Mutating an antibody Fv against a DUF503 protein

The target is a DUF503 domain-containing protein from Planctomycetota: MLKVGILQLHIEIPWAESLKDKRSVIKSIKDKTRRRFNVSISEFDNLDVPNGASLAIVMAGTDAKYILGALDKFRETMREWPEANLIDHQVEIL

The starting antibody Fv is: VH: QVQLQQSGPRLVRPSQTLSLTCAISGDSIDSSGVSWSWIRQSPSRGLEWLGRTFYPIFWLDDYAVSVKSRITVNPDTSRNQFTLQLNSVTPEDTALYYCARGEKSRSSADYTFDYWGQGTLVTVSS VL: QSALTQPASVSGSPGQSITISCTGTSSDVGRKGFVSWYQQHPDKAPKVLLYEVSKRASGVSSRFSGSKSGNTASLTISGLQAEDQADYHCSSRRGPSGYVFGGGTKLTVL

Predicted structure:
């Protein structure tokens, strides 16, 4: 019974003036969260916008409730992220 | 109203571990939008940021490259305090050590050190 | 690892305006909103004056103002008073998780 959770996050990086600045923030997010969350993280939109990013966080499993809980924790981590502001989110289970 | 009270030994021998504590009143160590840093001051290097800890849902940390291999900043939520551990100290680590709260700004997504402890002068010598 | 550059000392007479400079790089001071200023009286902890280049911290007199041009930030103190005699430090973020301070400027009120 495959379940797939998809969390979309839209963040702003008010100080960023280059794509290098944005990539540094996204790398920091991946590096600091990789031991805490078993997810894939990718930027999927606004790739040419240096002060904003749209991130997809994906988790596969068999328990939809567990997946939603983990993605909720990821979102809450990003709400308090020191280098970025969470603007909006969207979550679904397939 | 926020107060940071420091404690710890003032003399540490070379190669030992420097340990300092910062007790927080008027705020909670796990408050959102804040971070907890250690900053030191010496005549030769001025103010030098060492590292921080902060809490979104679990504790994260950041350390200055110059001390990253030797430093740990540990939160203690039950006592509402955080500690500095700096391993393998040398006389170059002699400094006045401060703890400080950083407050995140939404407009810059950056932190400003708005409350500081009283400072602890730590001498590293044999 | 290099500190931001500040003059070692500045001086002024009561009622004058003085300016303290803080020079960094395009990776720190040159970035939008990265500069803060701290006042430190003898034997006291630093106290934040300005953040985000020009915003005053709560309770800070409007005599303190800040600006930036390129990689140089400036703190201006107008209507200089005896209690303004202190050390002044600039700071900036450098990179994603680091902070850097200036070497400090001793302000003497004549």
């Amino acid at each position: 019974m495959l379940k797939v959770g998809i969390l979309q996050l839209h963040i702003e990086i008010p100080w960023a003036e280059s794509l290098k600045d944005k990539r540094s923030v996204i790398k920091s997010i991946k590096d600091k969260t990789r031991r805490r969350f078993n997810v894939s993280i990718s930027e999927f939109d606004n790739l040419d916008v240096p002060n904003g990013a749209s991130l997809a966080i994906v988790m596969a499993g068999t328990d939809a409730k567990y997946i939603l809980g983990a993605l909720d924790k990821f979102r809450e981590t990003m709400r308090e992220w020191p280098e970025a502001n969470l603007i909006d989110h969207q979550v679904e289970i397939l | 109203q926020v107060q940071l009270q420091q404690s710890g030994p003032r003399l540490v021998r070379p190669s030992q571990t420097l340990s300092l504590t910062c007790a927080i009143s008027g705020d909670s160590i796990d408050s959102s939008g804040v971070s907890w840093s250690w900053i030191r001051q010496s005549p030769s290097r001025g103010l030098e940021w060492l590292g921080r800890t902060f809490y979104p849902i679990f504790w994260l940390d950041d350390y200055a490259v110059s001390v990253k291999s030797r430093i740990t900043v540990n939160p203690d939520t039950s006592r509402n305090q955080f500690t500095l551990q700096l391993n393998s100290v040398t006389p170059e680590d002699t400094a006045l050590y401060y703890c400080a709260r950083g407050e995140k700004s939404r407009s810059s997504a950056d932190y400003t050190f708005d409350y500081w402890g009283q400072g602890t002068l730590v001498t590293v010598s044999s | 690892q290099s500190a931001l550059t500040q003059p070692a000392s500045v001086s002024g007479s009561p009622g004058q305006s003085i300016t303290i400079s803080c020079t960094g790089t395009s990776s720190d001071v040159g970035r939008k909103g990265f500069v803060s200023w701290y006042q430190q009286h003898p034997d006291k902890a630093p106290k934040v004056l300005l953040y985000e280049v020009s915003k005053r911290a709560s309770g800070v007199s409007s005599r303190f103002s800040g600006s930036k041009s390129g990689n140089t930030a400036s703190l201006t103190i107008s209507g200089l008073q005896a209690e303004d005699q202190a050390d002044y430090h600039c700071s900036s973020r450098r990179g994603p998780s680091g902070y850097v301070f200036g070497g400090g400027t001793k302000l003497t009120v004549l």

Numbering runs sequentially along each chain and follows no antibody scheme. All structures and outcomes here are computed predictions that have not been checked by measurement.

The site spans helices and neighbouring loops. Heavy-chain CDR-H2 lies against the target's helical Lys32, Arg36, Lys73, Glu76 and Thr77, while CDR-H1 meets Glu80 and CDR-H3 follows the stretch from Trp81 to Asn85. Light-chain CDR-L1 reaches target Trp15, Glu17 and Asp21. Each trial mutates the current lead, initially the starting Fv, and is compared with it.

Trial 1 is heavy-chain R106Q + heavy-chain A109F + light-chain R31N. Arg106 makes a backbone hydrogen bond to target Asn85, Ala109 rests on target Pro14 and Glu83, and Arg31 forms salt bridges with target Glu17 and Asp21. Predicted affinity falls. The variant cannot be placed reliably on the target, so no contacts are available to explain the loss.

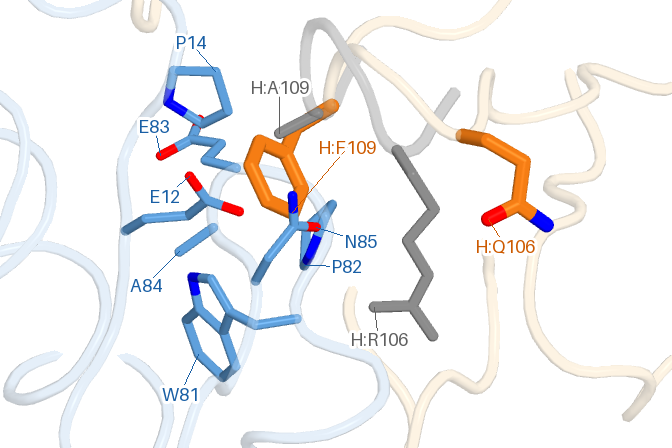
Heavy-chain A109F + R106Q, overlaid on the earlier pose near target Pro14, Glu83 and Asn85, with old side chains gray, new ones orange and target residues blue. Dashes in these pictures mark polar contacts in a single prediction; the description keeps to bonds found in a majority of the models.

Trial 2 combines heavy-chain S108R + heavy-chain Y111R + light-chain R93K. Tyr111 lies against target Pro82, Ser108 grazes target Pro14 and Trp15, and Arg93 grazes Trp15 and Glu83. This is expected to be a weaker binder. Its pose is uncertain, though losing an aromatic ring against proline is one plausible cost.

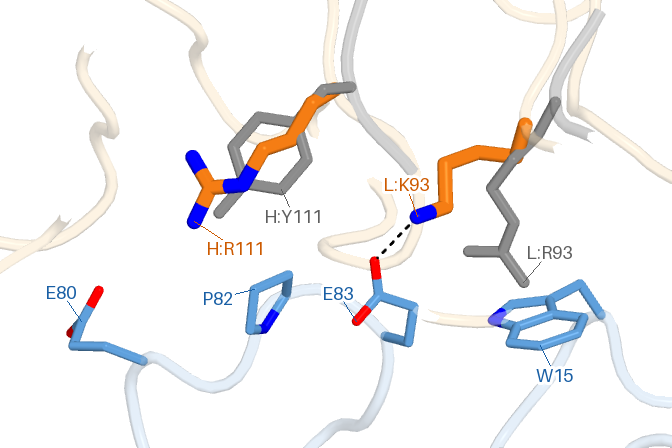
Light-chain R93K + heavy-chain Y111R, with target Trp15, Pro82 and Glu83.

Trial 3 takes heavy-chain S108R alone, replacing the serine at the edge of target Pro14 and Trp15. Predicted affinity again falls, and no dependable pose emerges. This mutation is therefore harmful by itself, perhaps because a long, charged side chain fits poorly beside those nonpolar rings.

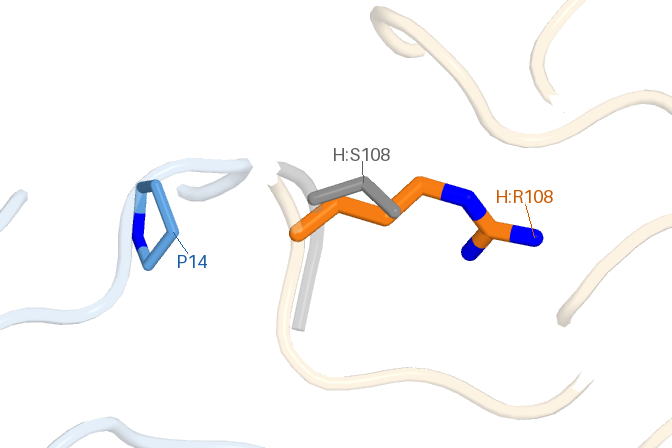
Heavy-chain S108R beside target Pro14.

Trial 4 is heavy-chain P56A + I57V, in CDR-H2. Pro56 sits against target Thr77 and Glu80, and Ile57 against Lys73 and Glu76 on the same helix. Predicted affinity rises sharply, and the variant becomes the current lead.

Both smaller residues keep those contacts, and Ala56 adds a backbone hydrogen bond to Thr77. Proline has no amide hydrogen to donate, so replacing it may be what permits this bond, although the two mutations are not tested separately. Elsewhere, heavy-chain Ser32 gains a hydrogen bond to target Glu80. Target Glu17 loses its salt bridge with light-chain Arg31 but gains a bond from the light-chain Lys32 backbone.

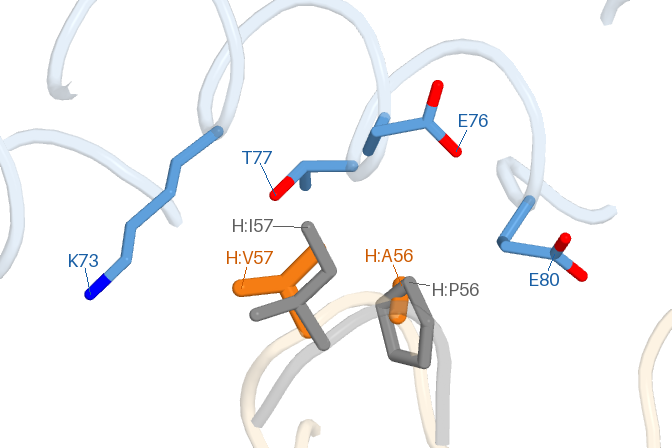
Heavy-chain P56A + I57V, with target Lys73, Glu76, Thr77 and Glu80.

Trial 5 makes light-chain R31K, where the arginine now pairs with target Asp21. Predicted affinity is essentially unchanged, and the mutation is not kept. Lysine forms the same salt bridge, suggesting that either positive side chain serves.

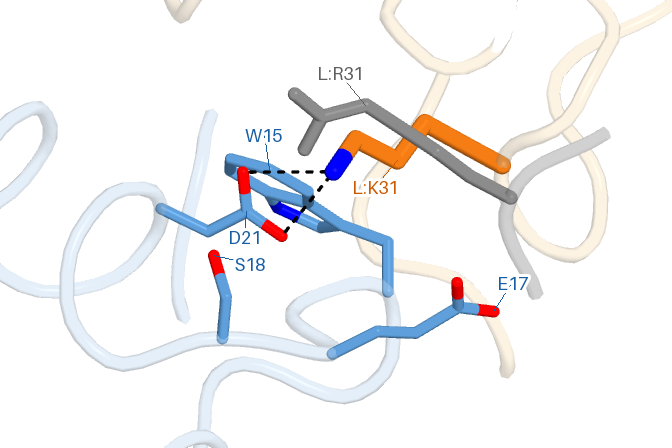
Light-chain R31K, with target Trp15, Glu17 and Asp21.

Trial 6 joins heavy-chain A56R + heavy-chain F58L + light-chain K32R. Ala56 contacts target Thr77 and Glu80, Phe58 leans on target Arg36 and Phe37, and the light-chain Lys32 backbone bonds to target Glu17. The result is expected to be a much weaker binder. With no trustworthy pose, crowding by Arg56 and loss of the Phe58 ring are only possible explanations.

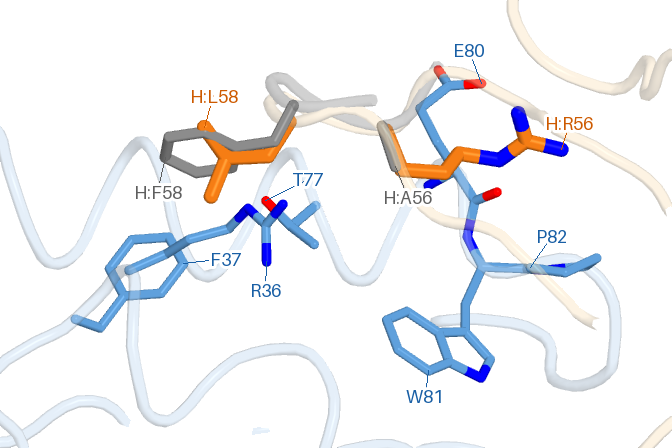
Heavy-chain A56R + F58L, overlaid on the earlier pose near target Arg36, Phe37, Thr77 and Glu80.

Trial 7 is heavy-chain D110E + light-chain R31K + light-chain R93I. Asp110 has no stable partner, Arg31 pairs with target Asp21, and Arg93 now rests on target Trp15 and Glu83. Predicted affinity rises, and all three mutations enter the current lead.

Glu110 still has no stable partner, while Ile93 keeps the Trp15 and Glu83 contacts. In the light chain, the Lys31 and Gly33 backbones now bond to target Glu17, Phe34 reaches target Pro14, and Pro96 reaches target Val25. A compact nonpolar residue may suit Trp15 better than arginine does. R31K alone made little difference, but the gain cannot be assigned to any one mutation.

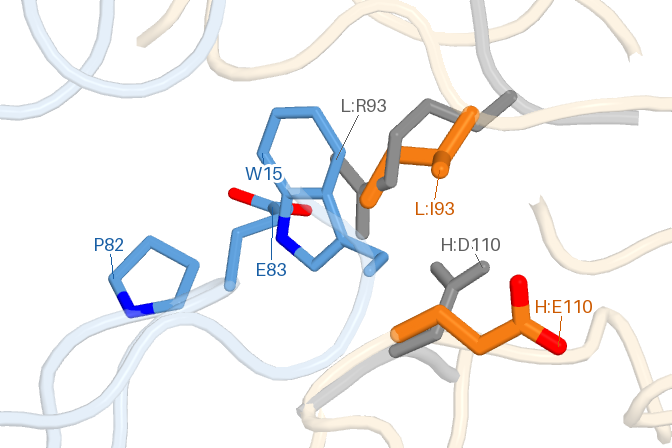
Light-chain R93I + heavy-chain D110E, with target Trp15, Pro82 and Glu83.

Trial 8 pairs heavy-chain F58L + S107G. Phe58 lies against target Arg36 and Phe37, while Ser107 only brushes target Pro14. Predicted affinity falls steeply. Leu58 keeps both neighbours and adds target Lys73, and Gly107 makes no lasting contact. The pose shifts: heavy-chain Asp61 gains salt bridges to target Arg35 and Arg36, but heavy-chain Gly33, Arg52 and Ala56 lose contacts with target Glu80, Pro82 and Thr77, respectively. The missing ring, a more flexible CDR-H3, or both may unseat the antibody.

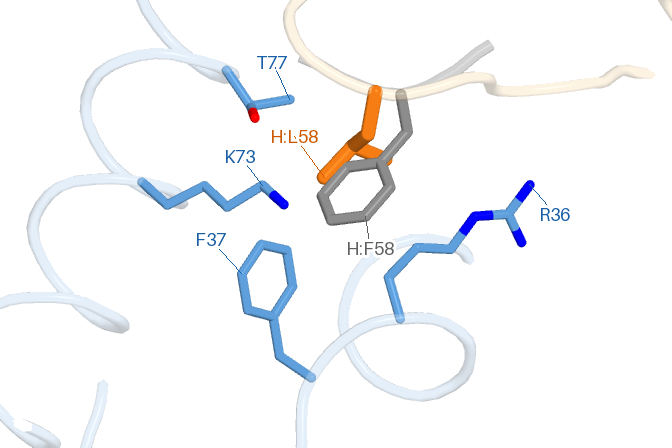
Heavy-chain F58L, with target Arg36, Phe37 and Lys73.

Trial 9 is heavy-chain E110T, replacing a glutamate with no consistent target contact. The variant is expected to be a stronger binder and becomes the current lead. Thr110 settles against target Trp15, and heavy-chain Phe54 gains contact with target Lys32. A short, uncharged side chain bearing a methyl group probably suits the tryptophan ring better than a carboxylate, which prefers to stay in water.

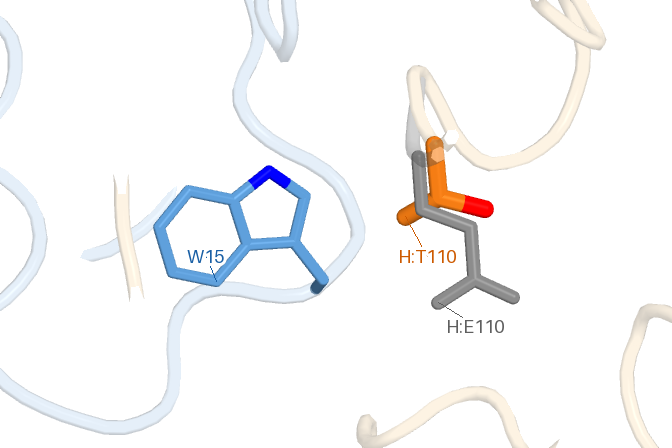
Heavy-chain E110T beside target Trp15.

Trial 10 combines heavy-chain F58L + heavy-chain K104R + light-chain K32R. Phe58 meets target Arg36 and Phe37, and light-chain Lys32 meets target Glu17. Lys104 hydrogen-bonds to target Asn85 and to the backbone of Trp81 and Ala84. A large fall in predicted affinity follows.

The replacements keep those partners, and Arg32 even adds a salt bridge to Glu17. However, light-chain Gly33 loses its Glu17 bond, and heavy-chain Phe54 and Ala109 part from target Lys32 and Pro14, respectively. F58L is the common suspect in the large losses so far, though it always comes with other mutations.

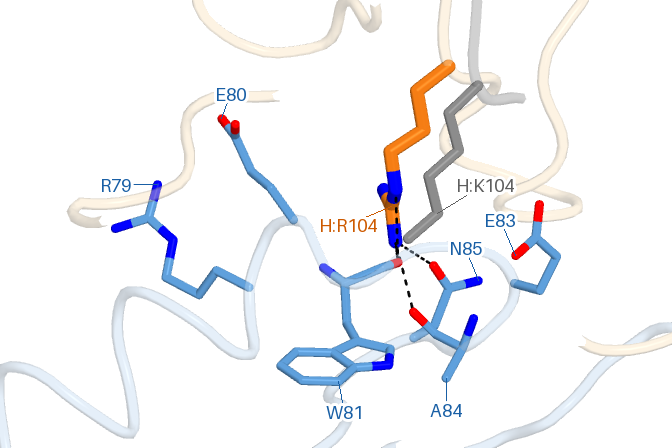
Heavy-chain K104R, with target Glu80, Trp81, Ala84 and Asn85.

Trial 11 is heavy-chain D61E + A109F. Asp61 skims target Lys32, while Ala109 nestles against target Pro14, Glu83 and Ala84 and bonds backbone to backbone with Glu83. Predicted affinity holds about level, so the current lead stays. Glu61 remains peripheral. Phe109 keeps alanine's contacts and adds target Glu12 and Asn85, but heavy-chain Lys104 and Arg106 lose their bonds to Asn85. The extra packing and the lost bonds may cancel.

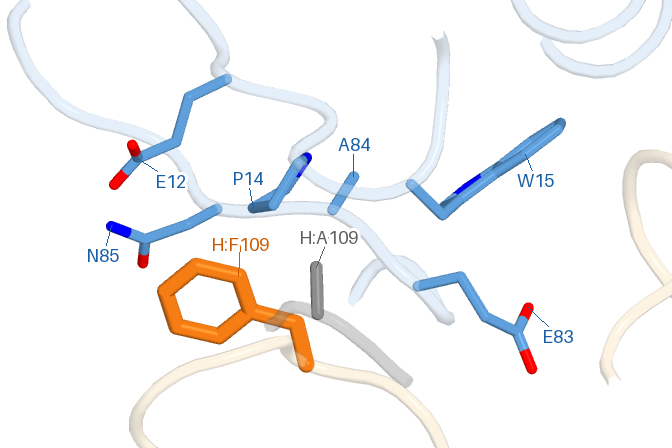
Heavy-chain A109F, with target Glu12, Pro14, Glu83 and Asn85.

Trial 12 brings together heavy-chain W59Y + heavy-chain S108F + light-chain K32Q. Trp59 lightly touches target Arg36, Ser108 grazes target Pro14 and Trp15, and light-chain Lys32 holds target Glu17 through packing and a backbone bond. This variant is expected to be a weaker binder. Tyr59 gains a backbone bond to Arg36, and Phe108 only skims Pro14. Gln32 has no stable contact, and light-chain Lys31 and Gly33 also lose their bonds to Glu17, which may account for the decline.

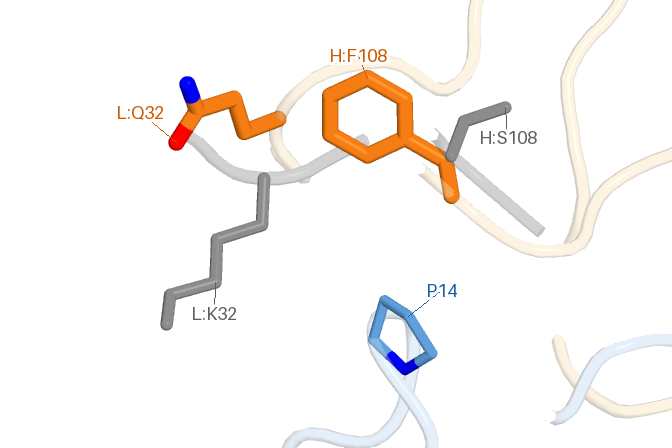
Light-chain K32Q + heavy-chain S108F and target Pro14, with the earlier binder overlaid on the new pose.

Trial 13 makes heavy-chain A109W, again changing the alanine beside target Pro14, Glu83 and Ala84. Predicted affinity falls by a wide margin. Trp109 lies against target Pro14 and Trp15, giving up Glu83 and Ala84, and heavy-chain Lys104 loses its bonds to target Ala84 and Asn85. Since phenylalanine is tolerated in trial 11, the larger indole probably exceeds the available room.

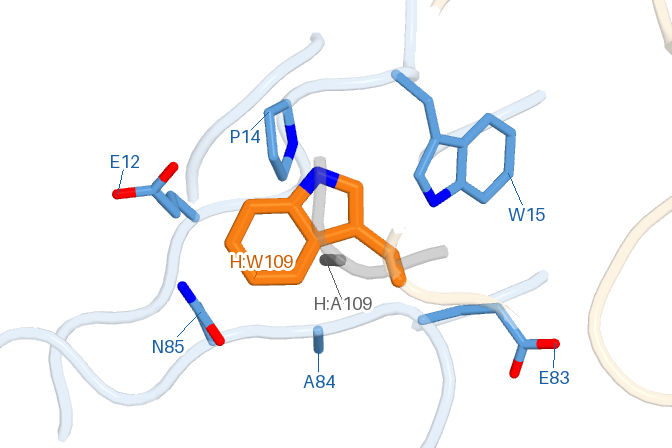
Heavy-chain A109W, with target Pro14, Trp15, Glu83 and Ala84.

Trial 14 is heavy-chain V57Q + heavy-chain K104N + light-chain I93N. Val57 touches target Glu76 and Thr77, Lys104 bonds to target Trp81, Ala84 and Asn85, and Ile93 rests on target Trp15 and Glu83. The combination is expected to be a weaker binder. Gln57 adds a hydrogen bond to target Glu80, but Asn104 only grazes target Pro82, and Asn93 scarcely reaches isoleucine's partners. Asparagine is probably too short at 104 and may offer too little nonpolar surface at 93.

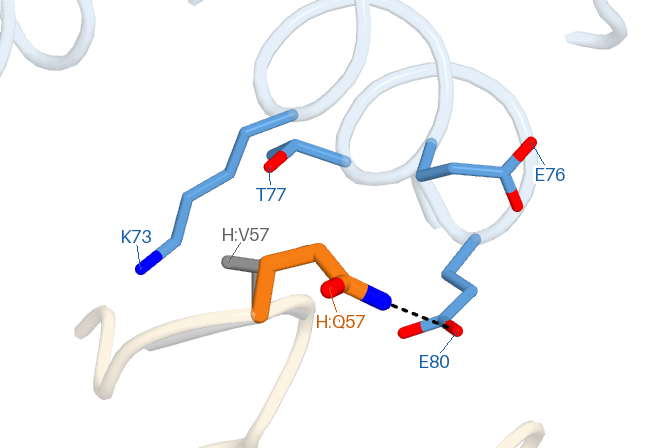
Heavy-chain V57Q, with target Lys73, Glu76, Thr77 and Glu80.

Trial 15 is light-chain R94A, removing a CDR-L3 arginine with no regular target partner. Predicted affinity stays about the same, and the mutation is not carried forward. Ala94 also has no partner, which probably explains the tolerance, even though heavy-chain Ala109 loses its backbone bond to target Glu83 and light-chain Pro96 leaves target Ser28.

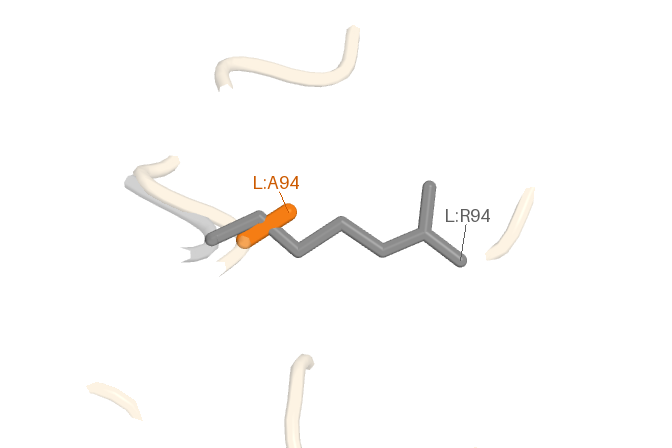
Light-chain R94A, with no target residue near enough to draw.

The best design overall comes from trial 9 and is expected to be a much stronger binder than the starting Fv. It carries heavy-chain P56A + I57V + D110T and light-chain R31K + R93I: VH: QVQLQQSGPRLVRPSQTLSLTCAISGDSIDSSGVSWSWIRQSPSRGLEWLGRTFYAVFWLDDYAVSVKSRITVNPDTSRNQFTLQLNSVTPEDTALYYCARGEKSRSSATYTFDYWGQGTLVTVSS VL: QSALTQPASVSGSPGQSITISCTGTSSDVGKKGFVSWYQQHPDKAPKVLLYEVSKRASGVSSRFSGSKSGNTASLTISGLQAEDQADYHCSSIRGPSGYVFGGGTKLTVL

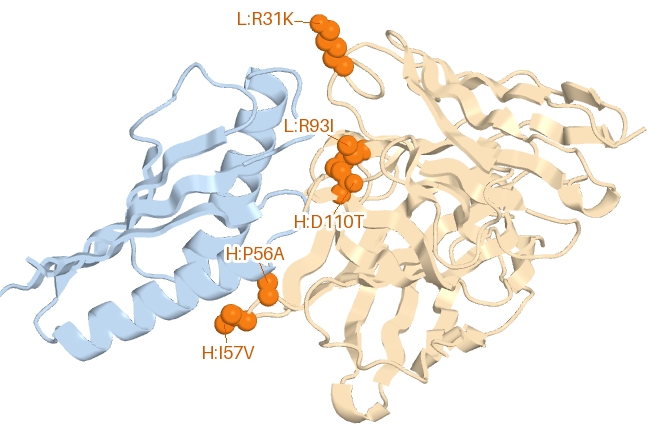
The final complex, with the target pale blue, the binder pale orange and side chains that differ from the start as orange spheres.

Against the target's helices, the predictions favor small residues at heavy-chain 56 and 57, with a backbone free to bond to target Thr77. They also favor keeping heavy-chain Phe58 against target Arg36 and Phe37. Along target Trp81 to Asn85, they favor the long hydrogen-bond donor Lys104, a compact Ala109 and the aromatic Tyr111, all in the heavy chain. Target Trp15 is best served by modest, uncharged neighbours such as heavy-chain Thr110 and light-chain Ile93, and target Glu17 by the backbone of light-chain residues 31 to 33.

Single mutations argue against heavy-chain Arg108 and Trp109. Combinations argue, less directly, against heavy-chain Leu58 and against replacing heavy-chain Lys104 or light-chain Lys32. Overall, the predictions favor close packing that preserves the backbone hydrogen bonds over added bulk or extra salt bridges.